# A Minibinder for a DUF6894 Domain

## The target and its site

The target was a DUF6894 domain-containing protein from Alphaproteobacteria, a member of a family named for having no assigned function. The chain used here may be one domain of a longer protein.

Target sequence: MRFYFHLHNDVHTVDEEGREMPDAGAAFAEARDEARAMAAESVRLGSLDLSHHVAVTDESGAVLFKVTFGEVVAISDLEGEPVGQK

The site combined three kinds of surface. One was a helical face with E30, E34, A37, M38, E41, R44 and L45. Beside it lay strand residues F5, H6, L7 and R19, and a loop running from N9 through G18, with S47 a little further along the chain. Acidic side chains were plentiful (D10, D15, E16, E17, E30, E34, E41), basic ones were few (R19, R44), and small oily patches sat between them.

The binder was a minibinder of 92 residues that met this site with its second and third helices.

Starting binder sequence: MEKKLLKAAKKFSKLMKKFNKIMKKKTDPKYRIERRIAKNHSDLFNHYFKKILELMKTDKSEESKREQERLFRKMELLVDRMRVLVEKVESE

The two are predicted to dock like this:
Amino acid sequence: MRFYFHLHNDVHTVDEEGREMPDAGAAFAEARDEARAMAAESVRLGSLDLSHHVAVTDESGAVLFKVTFGEVVAISDLEGEPVGQK
Amino acid sequence: MEKKLLKAAKKFSKLMKKFNKIMKKKTDPKYRIERRIAKNHSDLFNHYFKKILELMKTDKSEESKREQERLFRKMELLVDRMRVLVEKVESE
Repeated sequence: MRFYFHLHNDVHTVDEEGREMPDAGAAFAEARDEARAMAAESVRLGSLDLSHHVAVTDESGAVLFKVTFGEVVAISDLEGEPVGQK
Repeated sequence: MEKKLLKAAKKFSKLMKKFNKIMKKKTDPKYRIERRIAKNHSDLFNHYFKKILELMKTDKSEESKREQERLFRKMELLVDRMRVLVEKVESE
């Protein structure tokens, strides 16, 4: 199956290429990895918006699921306590 | 500000052209994330460029000038990030 990994940060970056993957579970794992990579780039650009996300679609453009930057990073506050994560 | 924008745009354009030339030779699927990062950098760069131009035309306040500099700093960071990306794929 071919899945498309669209990035939503300050802009919408469309994935025109897509990737062949065996199932939606594999696509979810890939979306988490891509969200982490883009979260790292956001940090290098000086800001991290945890609501930014990767939206995964099928060939029809139907949204199957979304992975937010907040779901793929663990954040601790100034006292070292975890900030909410799901 | 116009001179800084043109200089940054020339730098970014040269880096993107080099990236695309290198990536034509990289057929391995493992380079997919680099292509996605590069496309997003380009989309962001163009977005910030347009926002600065709009502010320059429509808002002469000191607040606008500070926002223009903030956005320009993001554009400079994108040039640096694109340079790092080119170096990475060039070495692989």

Everything said below about structure or outcome was computed from predicted models of the interface; nothing was measured. Each candidate was compared with the template, meaning the best design up to that point.

## Helices 2 and 3 along the target's helical face

The first candidate carried R32K/L78F. Assuming the binder acquired both mutations, the complex with the target was predicted to be far less stable, so the template stayed as it was. In the template, R32 on helix 2 formed salt bridges with the target's D15 and E34, hydrogen-bonded to the backbone of G18 and lay against R19. K32 kept the R19 contact but had a single salt bridge, to E17. On helix 3, F78 still rested on the target's L45, as L78 had. Lysine carries the same charge as arginine but offers fewer hydrogen-bonding groups, which may explain the lost partners, although the pair of mutations cannot be separated.

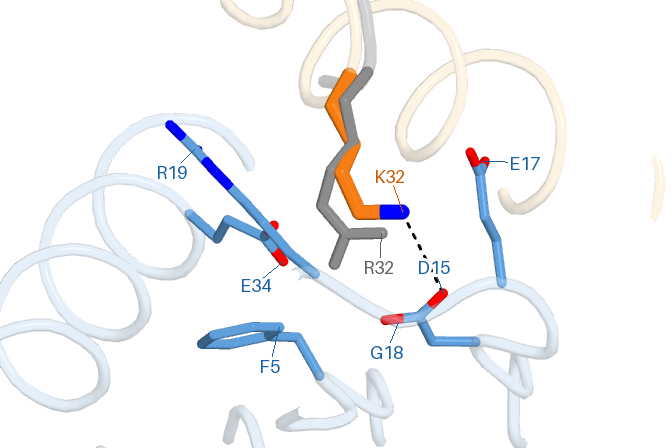
Close-up of R32K near the target's D15, E17, R19 and E34, with the old side chain in gray, the new one in orange and target residues in blue. Dashes in these pictures mark polar contacts in a single prediction; the text follows the consensus of the predictions, so the two can differ.

The second candidate combined I37L/L78Q. The model suggested that this pair left affinity for the target far lower than before, and the template was kept. I37, on helix 2, had touched the target's E41; L37 lay against M38 instead. Q78 had no steady contact with the target, whereas L78 had covered L45. A polar glutamine is a poor partner for an oily leucine, so the loss at position 78 probably contributed, but I37L was present too and its share is unknown.

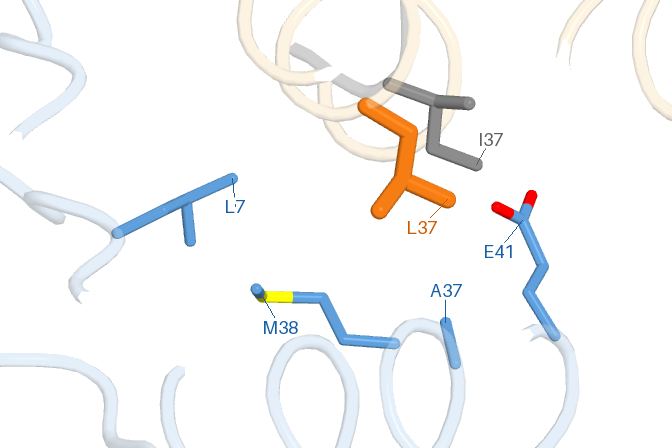
Close-up of I37L with the target's L7, A37, M38 and E41.

## The D10 loop and the E34 edge

Y48K was tested alone, at the end of the helix 2 contact surface. Once it was made, the binder was expected to grip the target about as tightly as the template did, and it was not adopted. Y48 had hydrogen-bonded to the target's D10, and K48 formed a salt bridge with the same residue. One polar partner for D10 seems to have replaced another. Nearby, K74 exchanged its hydrogen bond with S47 for one to the backbone of L45.

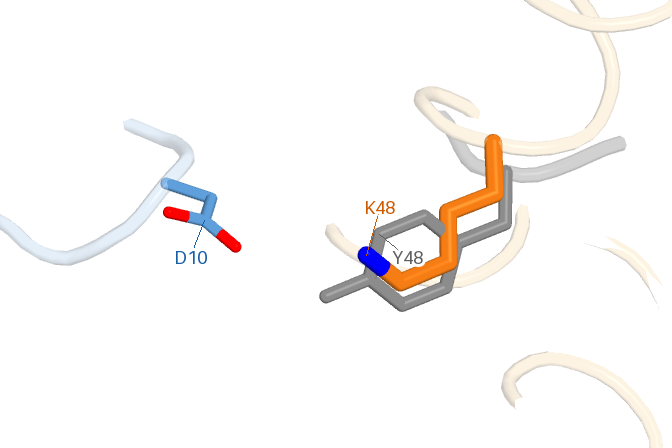
Close-up of Y48K beside the target's D10.

I33T shortened and polarized a helix 2 side chain. The thing to know about this mutation is that it was predicted to leave the interaction with the target much as it was; the template did not change. I33 had rested against the target's E34 and A37, and T33 had no steady contact with either. The likely inference is that this contact carried little weight, since an isoleucine beside a charged glutamate has little oily surface to cover.

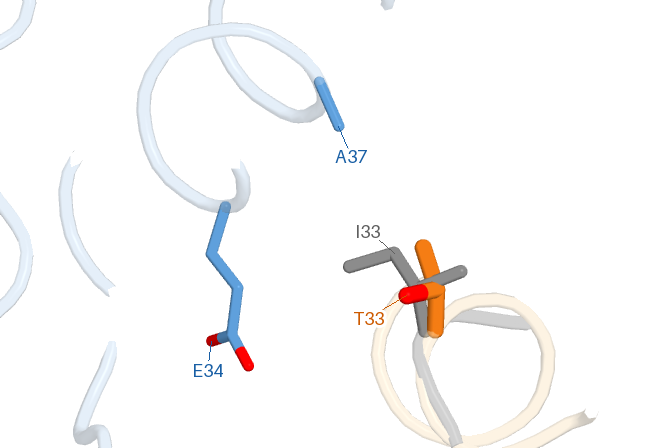
Close-up of I33T near the target's E34 and A37.

## Position 36, between strand and loop

R36F replaced a charged side chain in the middle of helix 2 with an aromatic one. Assuming the binder acquired it, the complex was predicted to be more stable, and the mutated design became the new template. R36 had paired with the target's E34 and hydrogen-bonded to the backbone of F5. F36 gave up both and lay instead against H6, L7, T13 and D15. The broad, oily ring probably suited the pocket between strand and loop, with L7 as its most natural partner. E34 was not left without a charged partner, because R32 still formed a salt bridge with it. R32 did lose its contacts with G18 and R19, however, so the gain had a visible cost.

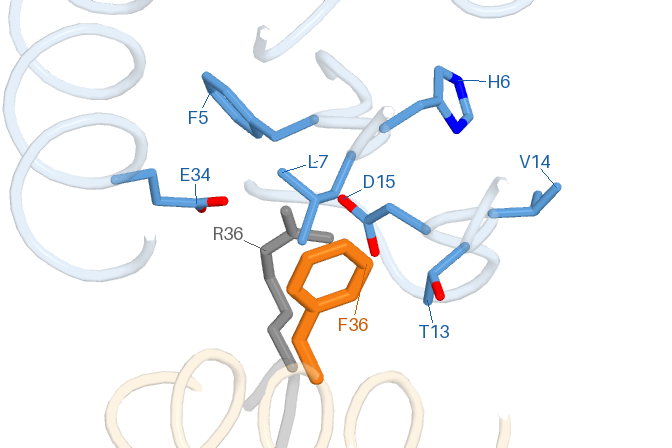
Close-up of R36F with the target's F5, H6, L7, T13, D15 and E34.

## Position 81, beside E41 and R44

The next candidate paired L44V on helix 2 with R81H on helix 3. The model suggested that the two together left affinity far lower than before, so the template, now carrying F36, was retained. L44 had touched the target's D10 and V11, and the shorter V44 reached only V11. R81 had formed a salt bridge with E41 while lying against R44, despite the like charges there. H81 touched R44 and L45 but lost the salt bridge. Either the smaller side chain or the missing charge pair could have done the damage.

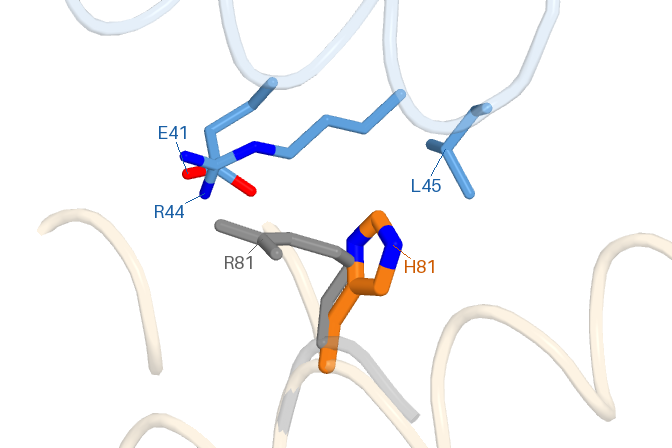
Close-up of R81H with the target's E41, R44 and L45.

R81K then tested position 81 by itself. Once this mutation was made, the binder was expected to grip the target far more loosely than the template did, and it was rejected. K81 kept the salt bridge with E41 and remained close to the like charge of R44, but it lay against L45 rather than R44. Charge alone was evidently not enough here. Arginine's larger, flatter head group may be what this spot needs, although contacts also slipped elsewhere: I33 lost E34, F36 lost H6 and N40 lost M38.

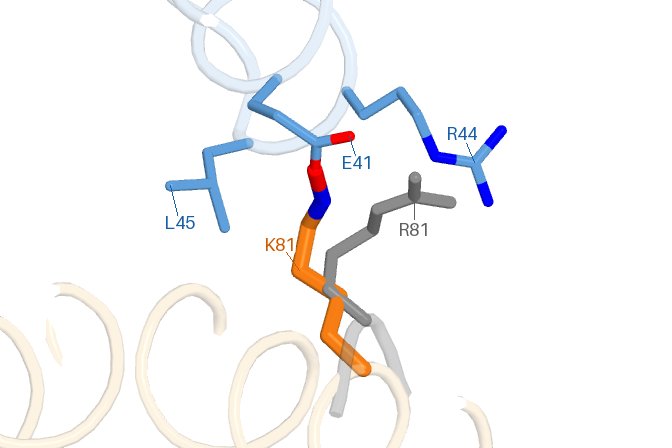
Close-up of R81K with the target's E41, R44 and L45.

## The middle of helix 2

I33L exchanged one oily side chain for another of the same size. The thing to know about it is that, by prediction, it left the interaction with the target essentially alone, and the template stood. L33 rested against the target's E34 just as I33 had. With size and polarity preserved, little change is unsurprising.

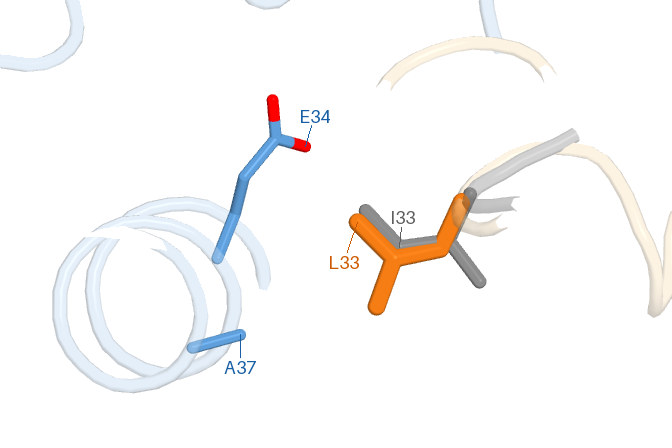
Close-up of I33L near the target's E34 and A37.

F36M/N40D came next. Assuming the binder acquired both, the complex was predicted to be far less stable, and neither was kept. M36 lost all four of the ring's partners (H6, L7, T13 and D15) and touched the target's E34 and M38 instead. D40 kept every contact N40 had made: L7, T13 and M38, with hydrogen bonds to N9 and T13. The contacts therefore point towards the loss of the aromatic ring, but the negative charge added at position 40, on an already acidic surface, could also have hurt.

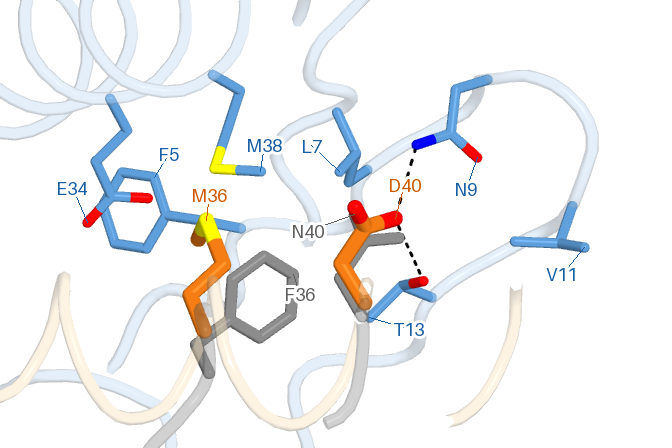
Close-up of F36M and N40D with the target's L7, N9, T13, E34 and M38.

D43H altered a helix 2 residue facing the target's loop. The model suggested that it left affinity about where it was, so the template was unchanged. D43 had touched V11 and hydrogen-bonded to T13. H43 did the same and also lay against T13. Both side chains can hydrogen-bond, which probably explains why the swap was tolerated.

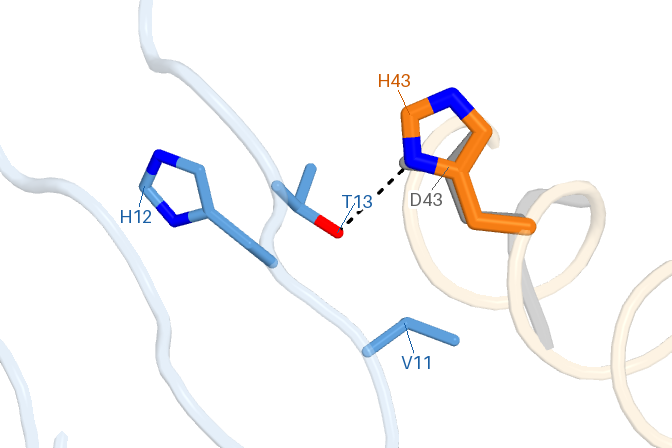
Close-up of D43H with the target's V11, H12 and T13.

## Around L45, E16 and S47

L77R placed a long, charged side chain on helix 3 beside the target's L45. Once it was made, the binder was expected to hold the target about as tightly as the template did, and it was not carried forward. R77 still rested on L45 and added a hydrogen bond to that residue's backbone, while K74 gained a salt bridge with D10. Why these additions brought no predicted gain is not clear from the contacts.

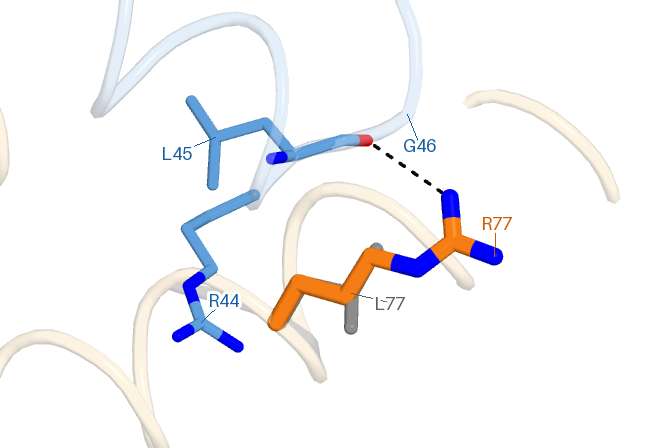
Close-up of L77R with the target's R44, L45 and G46.

K39L/L77Q changed both helices. The thing to know about this pair is that it was predicted to weaken the interaction with the target severely, and the template was kept. K39 had formed a salt bridge with the target's E16, hydrogen-bonded to the backbone of V14 and touched T13; L39 retained only T13. Q77 still lay against L45. An uncharged leucine cannot answer E16, which is a plausible reason for the drop, but L77Q was never tested apart from it.

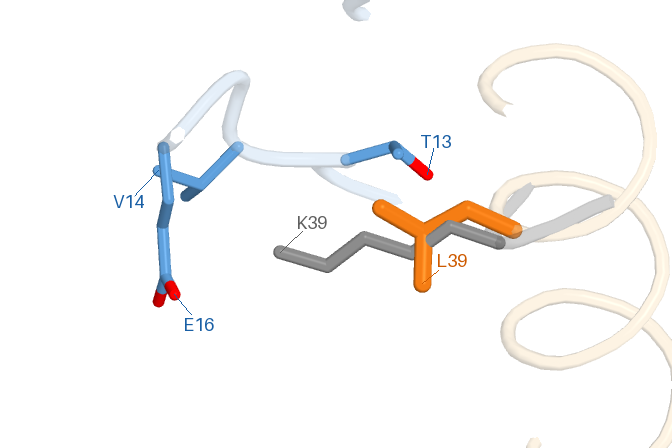
Close-up of K39L with the target's T13, V14 and E16.

L44I/K74G followed. Assuming the binder acquired both, the complex was predicted to be far less stable, and the template remained. I44 kept the target's V11 but lost D10, as V44 had done earlier. G74, having no side chain, could not replace the hydrogen bond that K74 had made with S47. Both positions lost a contact, so the blame cannot be divided.

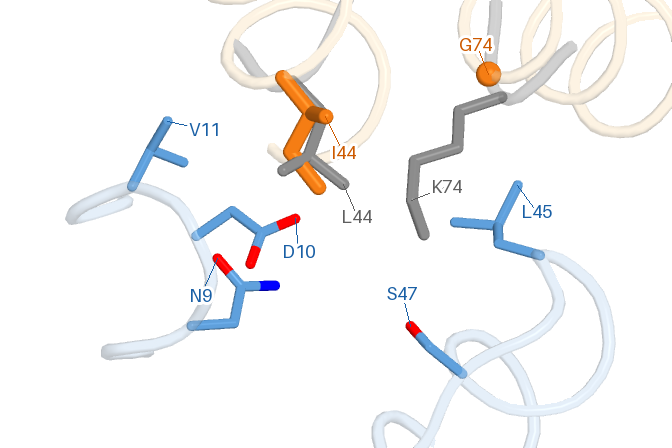
Close-up of L44I and K74G with the target's D10, V11, L45 and S47.

I37L/L77M made two conservative changes. The model suggested that together they left affinity lower than before, and they were not adopted. In the template, I37 had only a marginal contact with the target's M38, and L37 made a fuller one. M77 rested on L45, as L77 had. The direct contacts do not explain the decline, though F36 lost H6 and N40 lost M38 in the same model.

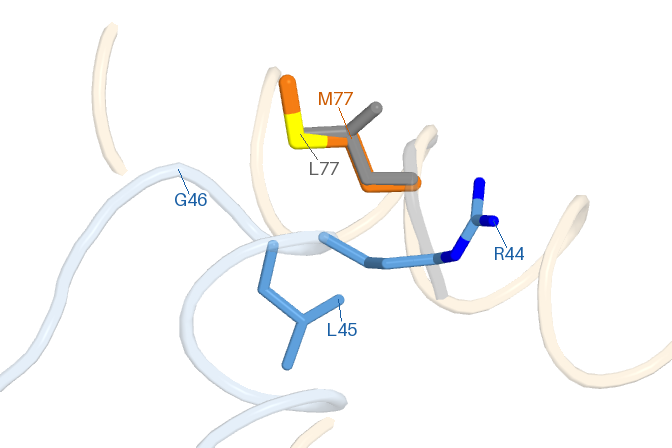
Close-up of L77M with the target's R44, L45 and G46.

## Arginines and the M38–E41 surface

R32I/R81M removed two positive charges. Once both were made, the binder was expected to grip the target far more loosely than the template did, and it was discarded. R32 had salt bridges with the target's D15 and E34 and touched E17; I32 touched only R19. M81 lay against E41, R44 and L45 but could not pair with E41's charge. Losing positive charge opposite acidic residues is the probable cause, although it was lost at two positions at once.

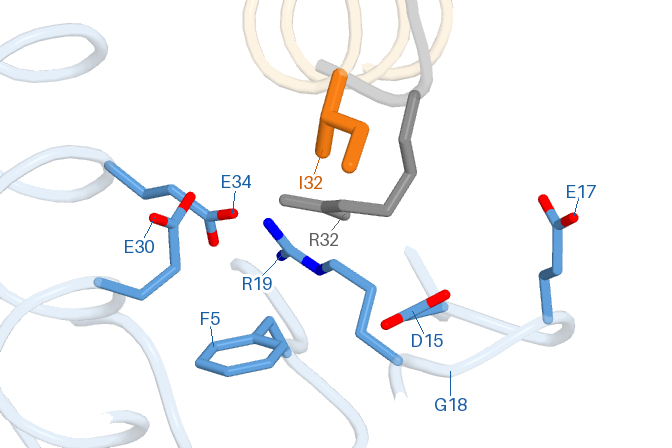
Close-up of R32I with the target's D15, E17, R19 and E34.

I37M was tested alone. The thing to know about it is that it was predicted to leave the interaction with the target nearly unchanged, and the template stayed. M37 touched both M38 and E41, more than I37 had managed, while N40 lost its contact with M38. Extra contact from a flexible, uncharged side chain apparently counted for little.

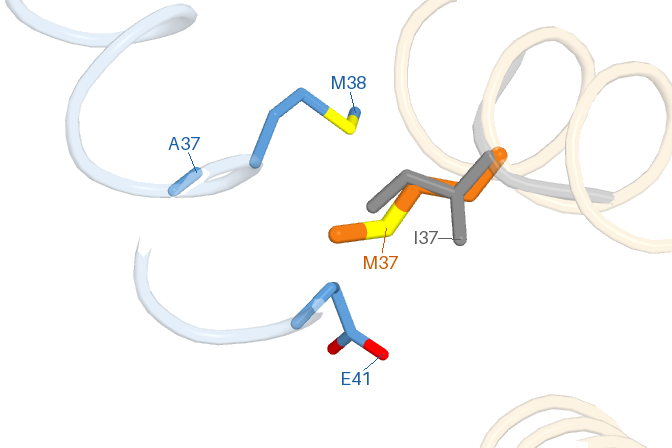
Close-up of I37M with the target's A37, M38 and E41.

H47K/K74I changed one residue on each helix. Assuming the binder acquired both, the complex was predicted to be less stable, and the template was retained. K47 kept H47's contact with the target's V11 and added a hydrogen bond to the backbone of D10. I74, which cannot hydrogen-bond through its side chain, lost S47. That loss is the more visible suspect, but the pair was never split.

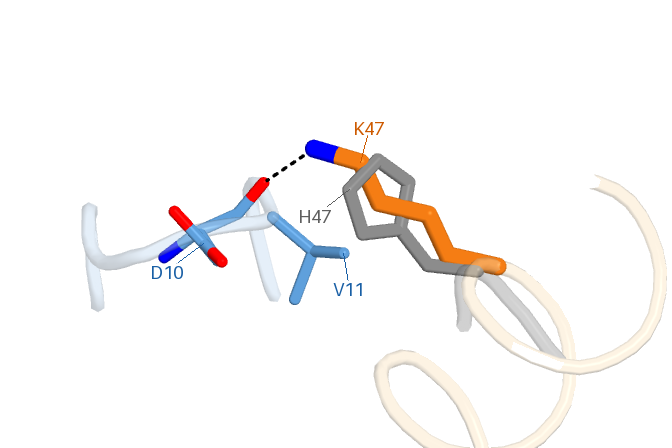
Close-up of H47K with the target's D10 and V11.

R35N/L77M was the next candidate. The model suggested that this pair left affinity far lower than before, so neither mutation was kept. R35 had formed a salt bridge with the target's E17, and N35 had no steady contact. M77 again lay against L45. Asparagine is short and uncharged, so the missing charge pair is a reasonable explanation, with L77M as an unresolved companion.

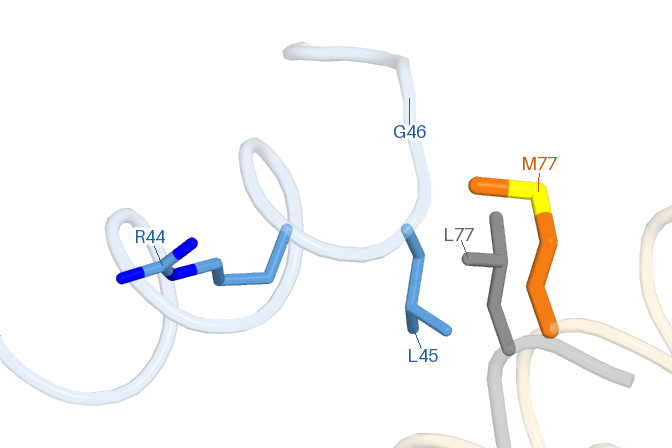
Close-up of L77M with the target's R44, L45 and G46.

I33L/I37K revisited two helix 2 positions together. Once both were made, the binder was expected to grip the target more tightly than the template did, and the pair was adopted. L33 rested against E34, as I33 had. K37 lay against M38 and formed a salt bridge with E41, where I37 had only grazed M38. Since I33L alone had changed little, the new charge pair is the likelier source of the gain, though I37K was never tried by itself.

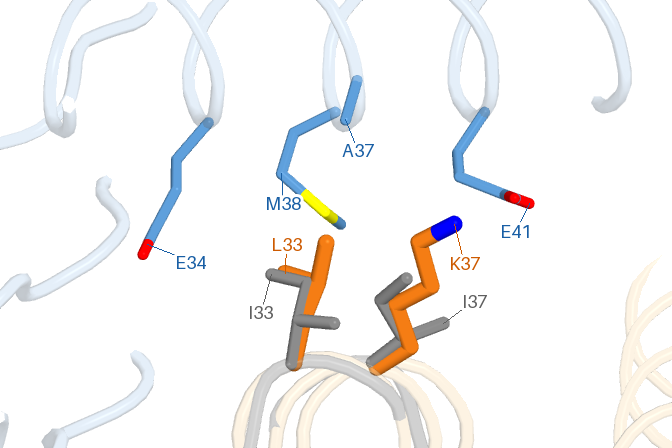
Close-up of I33L and I37K with the target's E34, A37, M38 and E41.

## The final design

That last candidate was the best design overall. It carried I33L, R36F and I37K, and was predicted to bind far better than the starting binder, with a confidently modelled interface.

Final binder sequence: MEKKLLKAAKKFSKLMKKFNKIMKKKTDPKYRLERFKAKNHSDLFNHYFKKILELMKTDKSEESKREQERLFRKMELLVDRMRVLVEKVESE

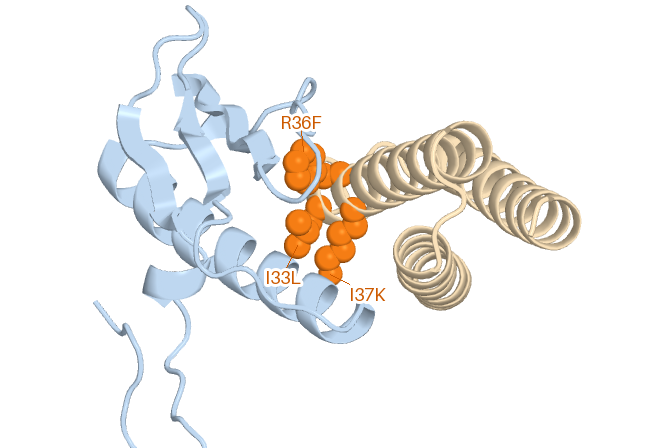
The whole final complex, with the target in pale blue, the binder in pale orange and the side chains that differ from the start as orange spheres.

## What this target wants from a binder

The predictions favor a binder that sets positive charge against the target's acidic residues and reserves oily side chains for the few places that can cover them.

Position 81 gave the firmest lesson. Arginine was favored beside E41 and R44, and even lysine, tested alone, was predicted to be much worse. Arginine also looked important at 32, facing D15 and E34, and at 35, facing E17, as did lysine at 39, facing E16. Replacements at those three positions always came with a second mutation, so the case for them is strong in chemistry but not isolated. Lysine at 37, reaching E41, was favored in combination with L33, whereas methionine there brought no gain.

Position 36 was the clearest place for an aromatic side chain. Phenylalanine, tested alone, improved the prediction by lying among H6, L7, T13 and D15. Methionine lost those contacts in a candidate that fared far worse, though N40D was also present.

Leucine at 44, against D10 and V11, and leucine at 78, against L45, are sensible to keep. The predictions also favor caution at 74, where lysine reached S47. In each case the evidence comes from paired mutations. Position 77 accepted arginine, while its glutamine and methionine versions appeared only in weaker pairs.

Some positions offered freedom. Position 33 tolerated threonine or leucine, 43 tolerated histidine and 48 tolerated lysine, all with little predicted change. The main things to avoid are removing positive charge opposite the acidic residues, assuming that lysine can always stand in for arginine, and counting contacts as though each were worth the same.